Antibody Fv design against a Trm112 family protein

The target was a Trm112 family protein from a Nitrososphaerota archaeon: MNKKMMEMLACPIDKHFPLEIFESNSKEQIVLEGAIYCSKCSRFYPIIEEIPIMLPDELRNKDQDMEFLKRNQSKLPEKIIKQASPWHL

Starting Fv, numbered sequentially along the heavy (H:) and light (L:) chains: VH: EVQLQQSGPGLVKPSQTLSLTCAISGDSVDSDSVMLNWIRQSPSRGLEWLGRTYYNDEWINDYAVSVKSRITINPDTSKNQFSLQLNSVTPEDTAVYYCARTEILEGTVLWLLQPGVWGQGTMVTVSS VL: QAVVTQPASVSGSPGQSITISCTGTSSDVGEMEFVSWYQQHPGKAPKLIIYEVSRRPSGISYRFSGSKSGNTASLTISGLQAEDEANYYCSSFVDPNSFGGGTKVTVL

A model of the two together, with the target as the first chain:
């Protein structure tokens, strides 16, 4: 995901802007793996293989998200890993 | 209905400061999910984004690299306005200046912020 | 820096369809997934007519349609009318603060 997309994205749940981005693996302006976070509803949205997964809770894959959180727990903030919606470690 | 009304002088001498104001009706300058932009247009450069301001617990400014050393954008919540100041102008700064406010538009799977509401434009000539 | 390019002018007769191209200079085809189009009449501010390649804001005629193929987005105006004579600008998501050079549409 190109980080410049953050300038035009609002939360899919509550339309909040701006969103926060946290990078686990990036190359220049391209985020390969990371998370997008909405400070209004405390939801996280994983970025996996450059693709932001910005879906409503009912369309999220819990097993995939929990695996994402486990492999990124040393690189992402506690507010995402331990506290974020729709689930956390 | 959100509307933007611009004001300010149309003639500025070289080396002086260009100052423009944009008044917003139908919404607040500090509304959530709103970005407030200044954009200018000239025959030689076309449409050129200058910068923006928005509120997120504090006022955040982003400026185009080409003008970053000379530009200031200031919100005024008491008047529901935001302003442009461009210092040390030259004839190269002659343009029509627009203020613009983003709209939230439904995308395929997410919400997109796009400049959708524009002021009427102000022709500014920089000349001796 | 990624820049989009447009033809300087396009012309057509009333009732015809015309197409305006917007080509990105980057090899990242994802850049063109968020192309927007603006219409500007003389002495007026730009007006958003297309976003996210092909979506129309409320109140925009379906005579305006957008598409994308590879690194090129296209705006099509069907049933061309005299009021469509204007300048048209595209903007890509890679630099949403950057605009193409504009295309003047002339109705013959």

Every structure and outcome here was computed, and none was measured.

The first candidate was H:S33→Y + H:M35→L + H:N56→F + H:L112→Y. H:S33 had hydrogen-bonded to the backbone of target K15 and F17 (target residues carry no prefix). H:M35 lay against F17, H:N56 against P18, and H:L112 grazed M8 and L9. Predicted affinity was lower, and no reliable complex emerged. Tyrosine may have been too bulky for the serine's site.

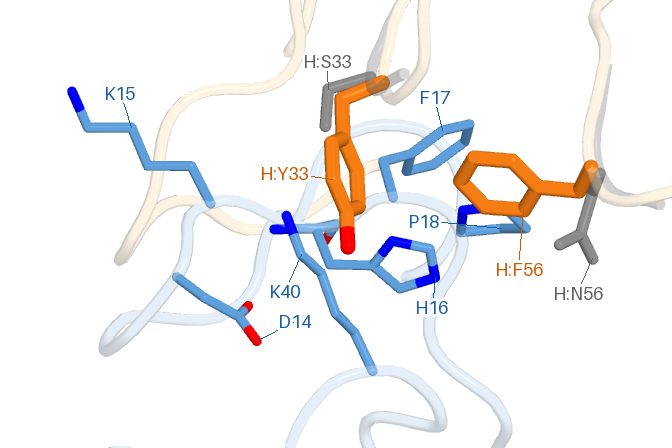
H:S33→Y + H:N56→F overlaid on the starting pose near K15, F17 and P18, with old side chains gray, new ones orange and target residues blue. Here and below, any dashes link polar atoms that lie close in one sampled model; only those that persist from model to model count as bonds in the text.

H:Y54→I + H:L113→K replaced a ring lying on F17 and P18 and a leucine that touched M8 and F17 and shared a backbone hydrogen bond with M8. This candidate had lower predicted affinity. Its binding mode was uncertain, plausibly because a charge had entered a nonpolar patch.

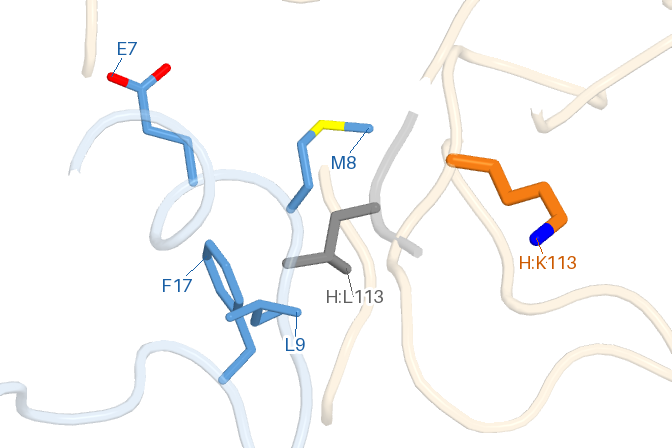
H:L113→K beside M8 and F17.

In H:Y54→F + H:N56→D, both original residues touched P18, and the tyrosine also met F17. Predicted affinity was about unchanged, so the starting design remained the incumbent. These contacts survived, suggesting that the H:Y54 hydroxyl was dispensable.

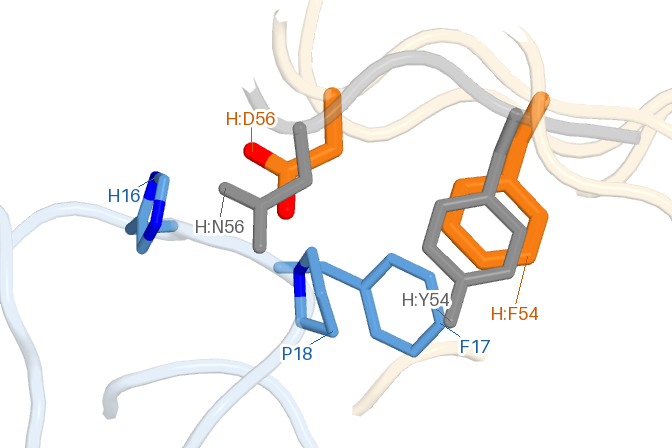
H:Y54→F + H:N56→D beside F17 and P18.

H:V109→F + L:F34→L altered a valine that skimmed P12 and M54 and a ring resting on M5 and M8. Predicted affinity hardly moved, and the incumbent stayed. H:F109 reached L55, perhaps offsetting the loss of M8 contact at L:L34 and of the hydrogen bond from L:N97 to E7.

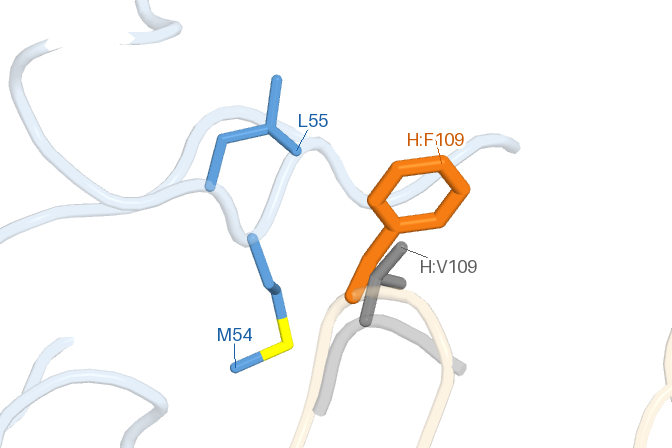
H:V109→F near M54 and L55.

Next came H:L113→D + L:P96→A, at the leucine against M8 and F17 and a proline grazing E7. Predicted affinity fell, with no dependable pose. Burying a carboxylate among hydrophobic side chains was the likely cost.

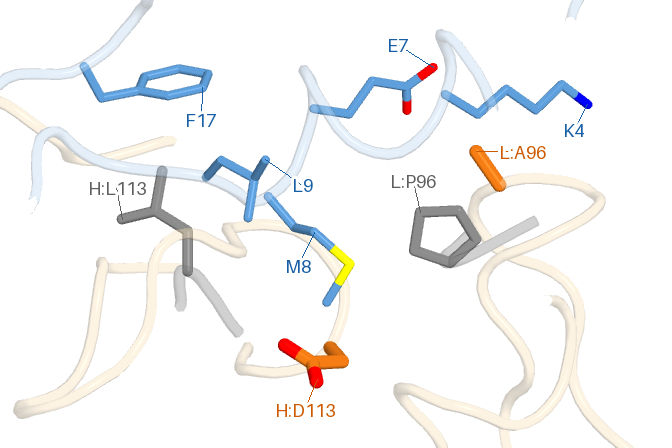
H:L113→D + L:P96→A overlaid on the incumbent's pose near E7, M8 and F17.

H:M35→V + L:F93→Y changed a methionine on F17 and a phenylalanine on N2, M5 and M8. Predicted affinity was higher, making this the incumbent. H:V35 still met F17, while L:Y93 rested on M8. Elsewhere H:D32 settled against H16, H:L113 reached L9 and H:R52 bonded to the E7 backbone, though L:N97 lost its E7 bond. The pair may have seated the whole Fv more snugly.

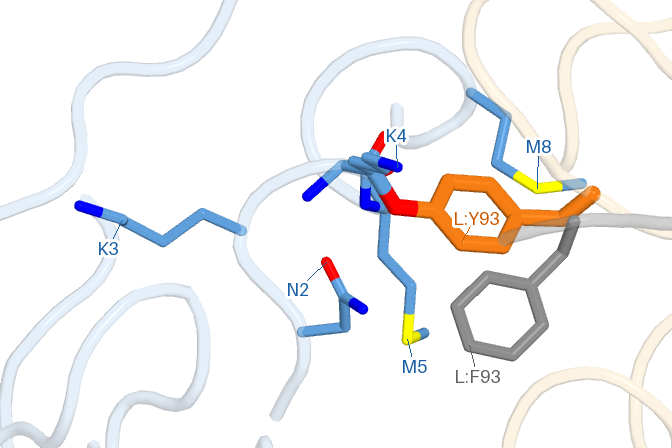
L:F93→Y near N2, M5 and M8.

H:N56→Y + H:T102→M + H:W111→M + L:E31→R followed. H:N56 had touched P18, H:T102 had no stable contact, and L:E31 grazed N2. H:W111 lay against A10, P12 and K15, bonding to the A10 and P12 backbones. Predicted affinity rose, and all four substitutions were kept. H:Y56 spanned H16 and P18 and hydrogen-bonded to E20 and S39. H:M111 preserved the packing and the A10 bond, while H:M102 and L:R31 added no contacts. The tyrosine's longer reach was a plausible, though not isolated, source of the gain.

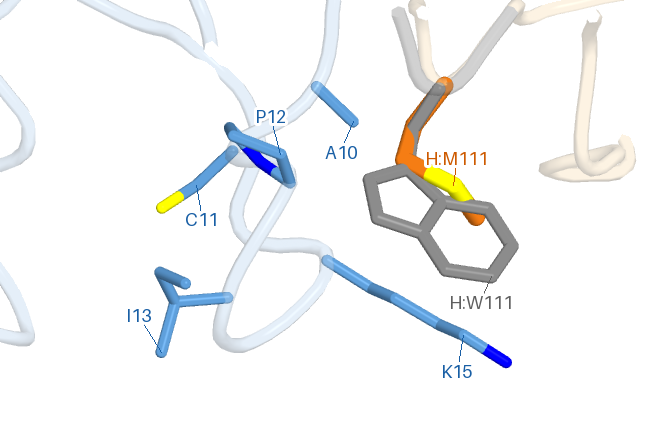
H:W111→M beside A10, P12 and K15.

H:M111→I + L:N97→Y replaced that methionine on A10, P12 and K15 and an asparagine again seen bonding to E7. The result was lower predicted affinity. H:I111 lost the A10 backbone bond and most packing, possibly because its β-branch strained the loop. L:Y97 merely leaned on E7, whose salt bridge with H:R52 disappeared.

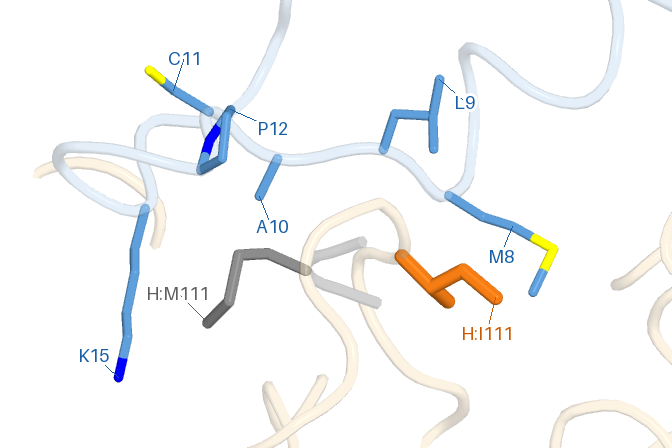
H:M111→I beside A10, P12 and K15.

In H:Y54→R + H:I104→V + H:V109→Y + L:D95→Y, the old tyrosine had covered F17 and P18, and the isoleucine A10 and K15. H:V109 skimmed M54 and L55, and L:D95 skimmed K4. Predicted affinity was far lower. H:R54 and H:V104 kept their partners, H:Y109 gained L55 packing and a backbone bond to M54, and L:Y95 had no stable contact. Bonds lost from H:S33 to F17 and from H:Y56 to E20 hinted that arginine had disturbed its neighbours.

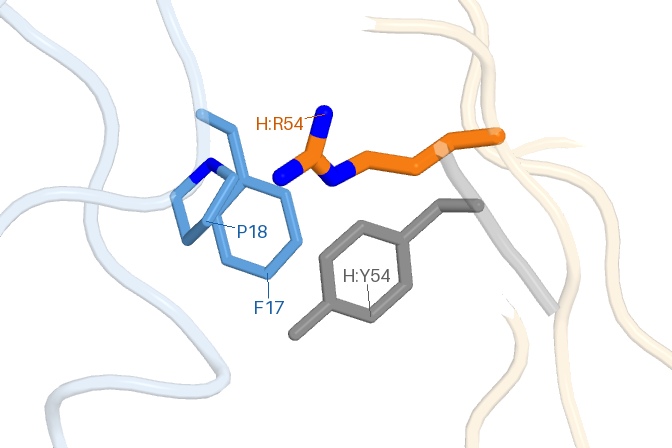
H:Y54→R beside F17 and P18.

H:S33→G + L:Y93→T removed side chains that bonded to target backbone, the serine at K15 and F17 and the tyrosine at N2 and M5. Predicted affinity dropped sharply. H:G33 only brushed the target, and L:T93 retained just the packing against M8. Losing both sets of bonds together may have loosened the interface.

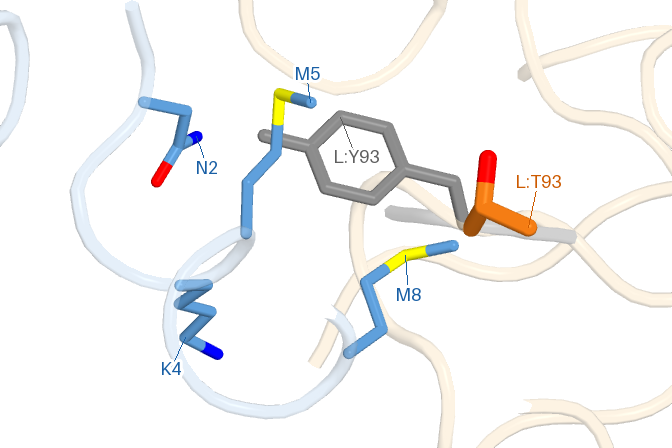
L:Y93→T near N2, M5 and M8.

The next candidate was H:D32→E + H:Q114→G + L:Y93→R + L:P96→I. H:D32 had a hydrogen bond to H16 and a salt bridge to K40, and L:Y93 covered M5 and M8. H:Q114 grazed M8, and L:P96 grazed E7. Much lower predicted affinity resulted, without a trustworthy pose. Arginine may have suited the methionines poorly, or the longer acid may have fitted badly.

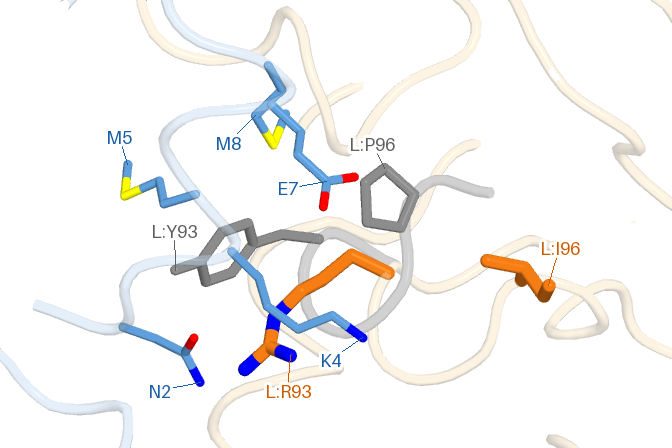
L:Y93→R + L:P96→I overlaid on the incumbent's pose near M5, E7 and M8.

H:D32→G + H:L113→N + L:P96→E + L:N97→T changed the acid holding H16 and K40, the leucine on M8, L9, A10 and F17, and two neighbours of E7. Predicted affinity was far lower, and the Fv could not be placed reliably. Removing a salt bridge and a hydrophobic anchor probably contributed.

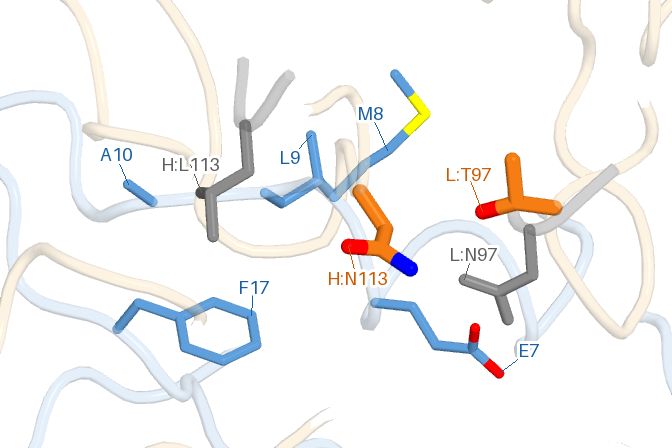
H:L113→N + L:N97→T overlaid on the incumbent's pose near E7, M8 and F17.

L:V94→A + L:N97→S shortened a valine without stable contact and the asparagine bonded to E7. This lowered predicted affinity. L:A94 brushed N2 and K4, L:S97 only grazed E7, and L:Y93 lost its N2 bond. Those losses were an uncertain explanation, since the E7 bond had vanished before without a net penalty.

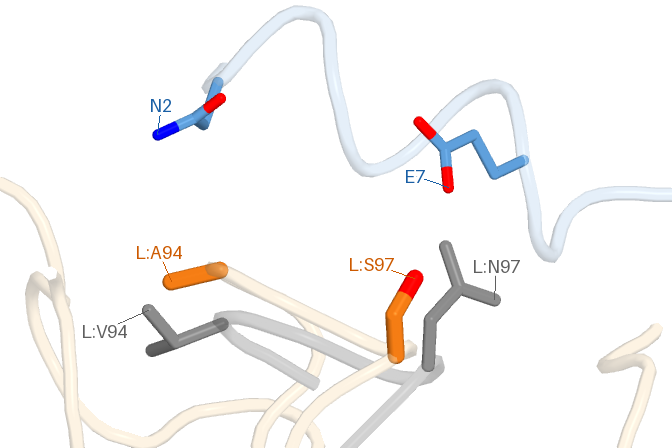
L:V94→A + L:N97→S near N2 and E7.

H:D32→K + L:P96→M reversed the charge facing H16 and K40 and replaced the proline skimming E7. Predicted affinity fell steeply, leaving no credible pose. Repulsion between H:K32 and K40 was a likely cause.

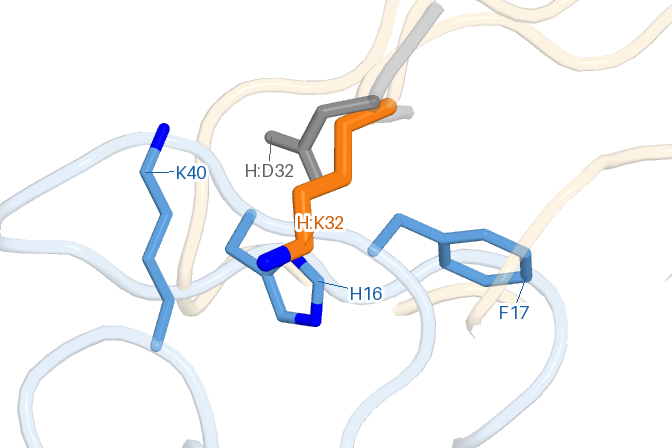
H:D32→K overlaid on the incumbent's pose near H16 and K40.

H:V109→E + H:L110→Y changed a valine grazing M54 and L55 and a leucine on L9 and M54. Predicted affinity was far higher, and this became the incumbent. H:E109 only brushed M54, but H:Y110 covered M5, L9, P52 and M54 and hydrogen-bonded to the P52 backbone. The ring probably filled this hydrophobic surface better, although it was not tried alone. The gain came despite losing the H:R52 salt bridge and L:N97 bond to E7, and the L:Y93 bond to N2.

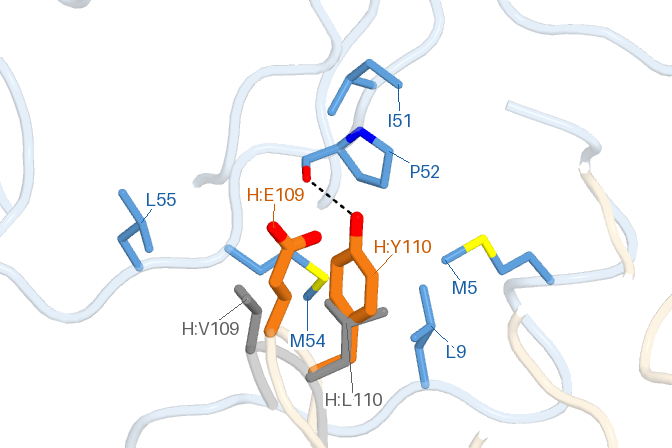
H:V109→E + H:L110→Y near M5, L9, P52 and M54.

H:L36→W + L:M32→Y enlarged two residues lacking stable target contact. Predicted affinity came out lower. L:Y32 reached M5 and bonded to the N2 backbone, but H:D32 lost its H16 bond and H:Y56 its packing against E20. The bulky tryptophan may have displaced the heavy-chain loops.

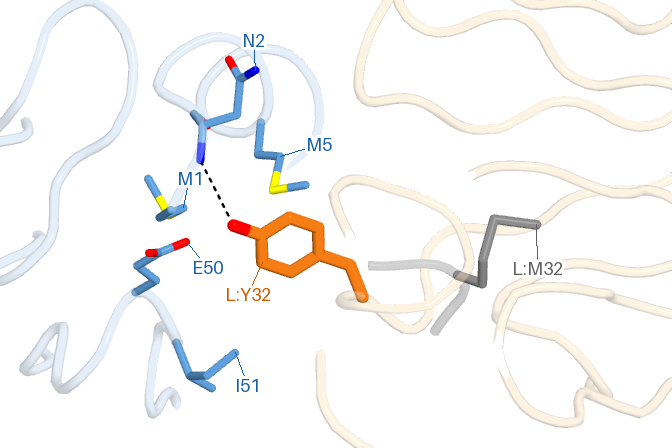
L:M32→Y near N2 and M5, with the incumbent overlaid on the candidate's pose.

H:V29→I + L:Y93→T altered a valine with no lasting contact and the tyrosine on M5 and M8. Predicted affinity was essentially level, and the incumbent stayed. Neither new residue engaged the target steadily. The ring thus seemed dispensable here, which pointed toward H:S33→G in the earlier pairing, although the backgrounds differed.

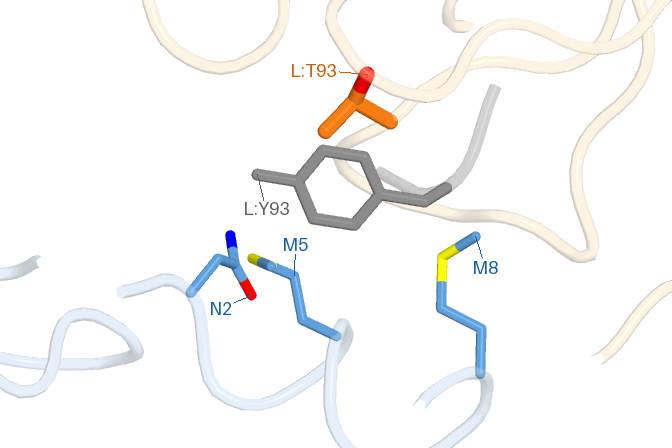
L:Y93→T beside M5 and M8.

The best design carried H:M35→V + H:N56→Y + H:T102→M + H:V109→E + H:L110→Y + H:W111→M + L:F93→Y, with far higher predicted affinity than the start and a confidently modelled interface: VH: EVQLQQSGPGLVKPSQTLSLTCAISGDSVDSDSVVLNWIRQSPSRGLEWLGRTYYYDEWINDYAVSVKSRITINPDTSKNQFSLQLNSVTPEDTAVYYCARMEILEGTEYMLLQPGVWGQGTMVTVSS VL: QAVVTQPASVSGSPGQSITISCTGTSSDVGRMEFVSWYQQHPGKAPKLIIYEVSRRPSGISYRFSGSKSGNTASLTISGLQAEDEANYYCSSYVDPNSFGGGTKVTVL

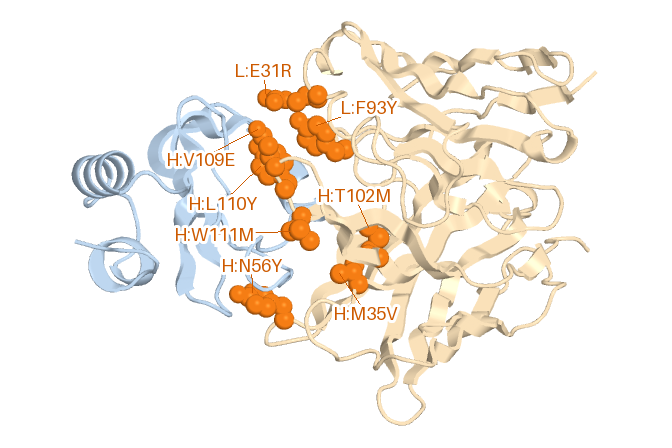
The final complex, with the target pale blue, the binder pale orange and side chains differing from the start as orange spheres.

Overall, the predictions favored hydrophobic packing reinforced by hydrogen bonds to the target's backbone. In CDR-H3, that meant tyrosine at H:110 against M5, L9, P52 and M54, methionine at H:111 along A10, P12 and K15, and leucine at H:113 on M8 and F17. Around H16 to P18, they favored a small hydrogen-bonding serine at H:33, nonpolar valine at H:35, an aromatic ring at H:54 and tyrosine at H:56, with aspartate at H:32 facing K40. The light-chain rings at L:34 and L:93 covered M5 and M8 but appeared more replaceable. Although every candidate combined substitutions, the predictions argued against polar or charged residues at H:113, isoleucine at H:111, nonaromatic residues at H:54, and replacing H:D32 or H:S33.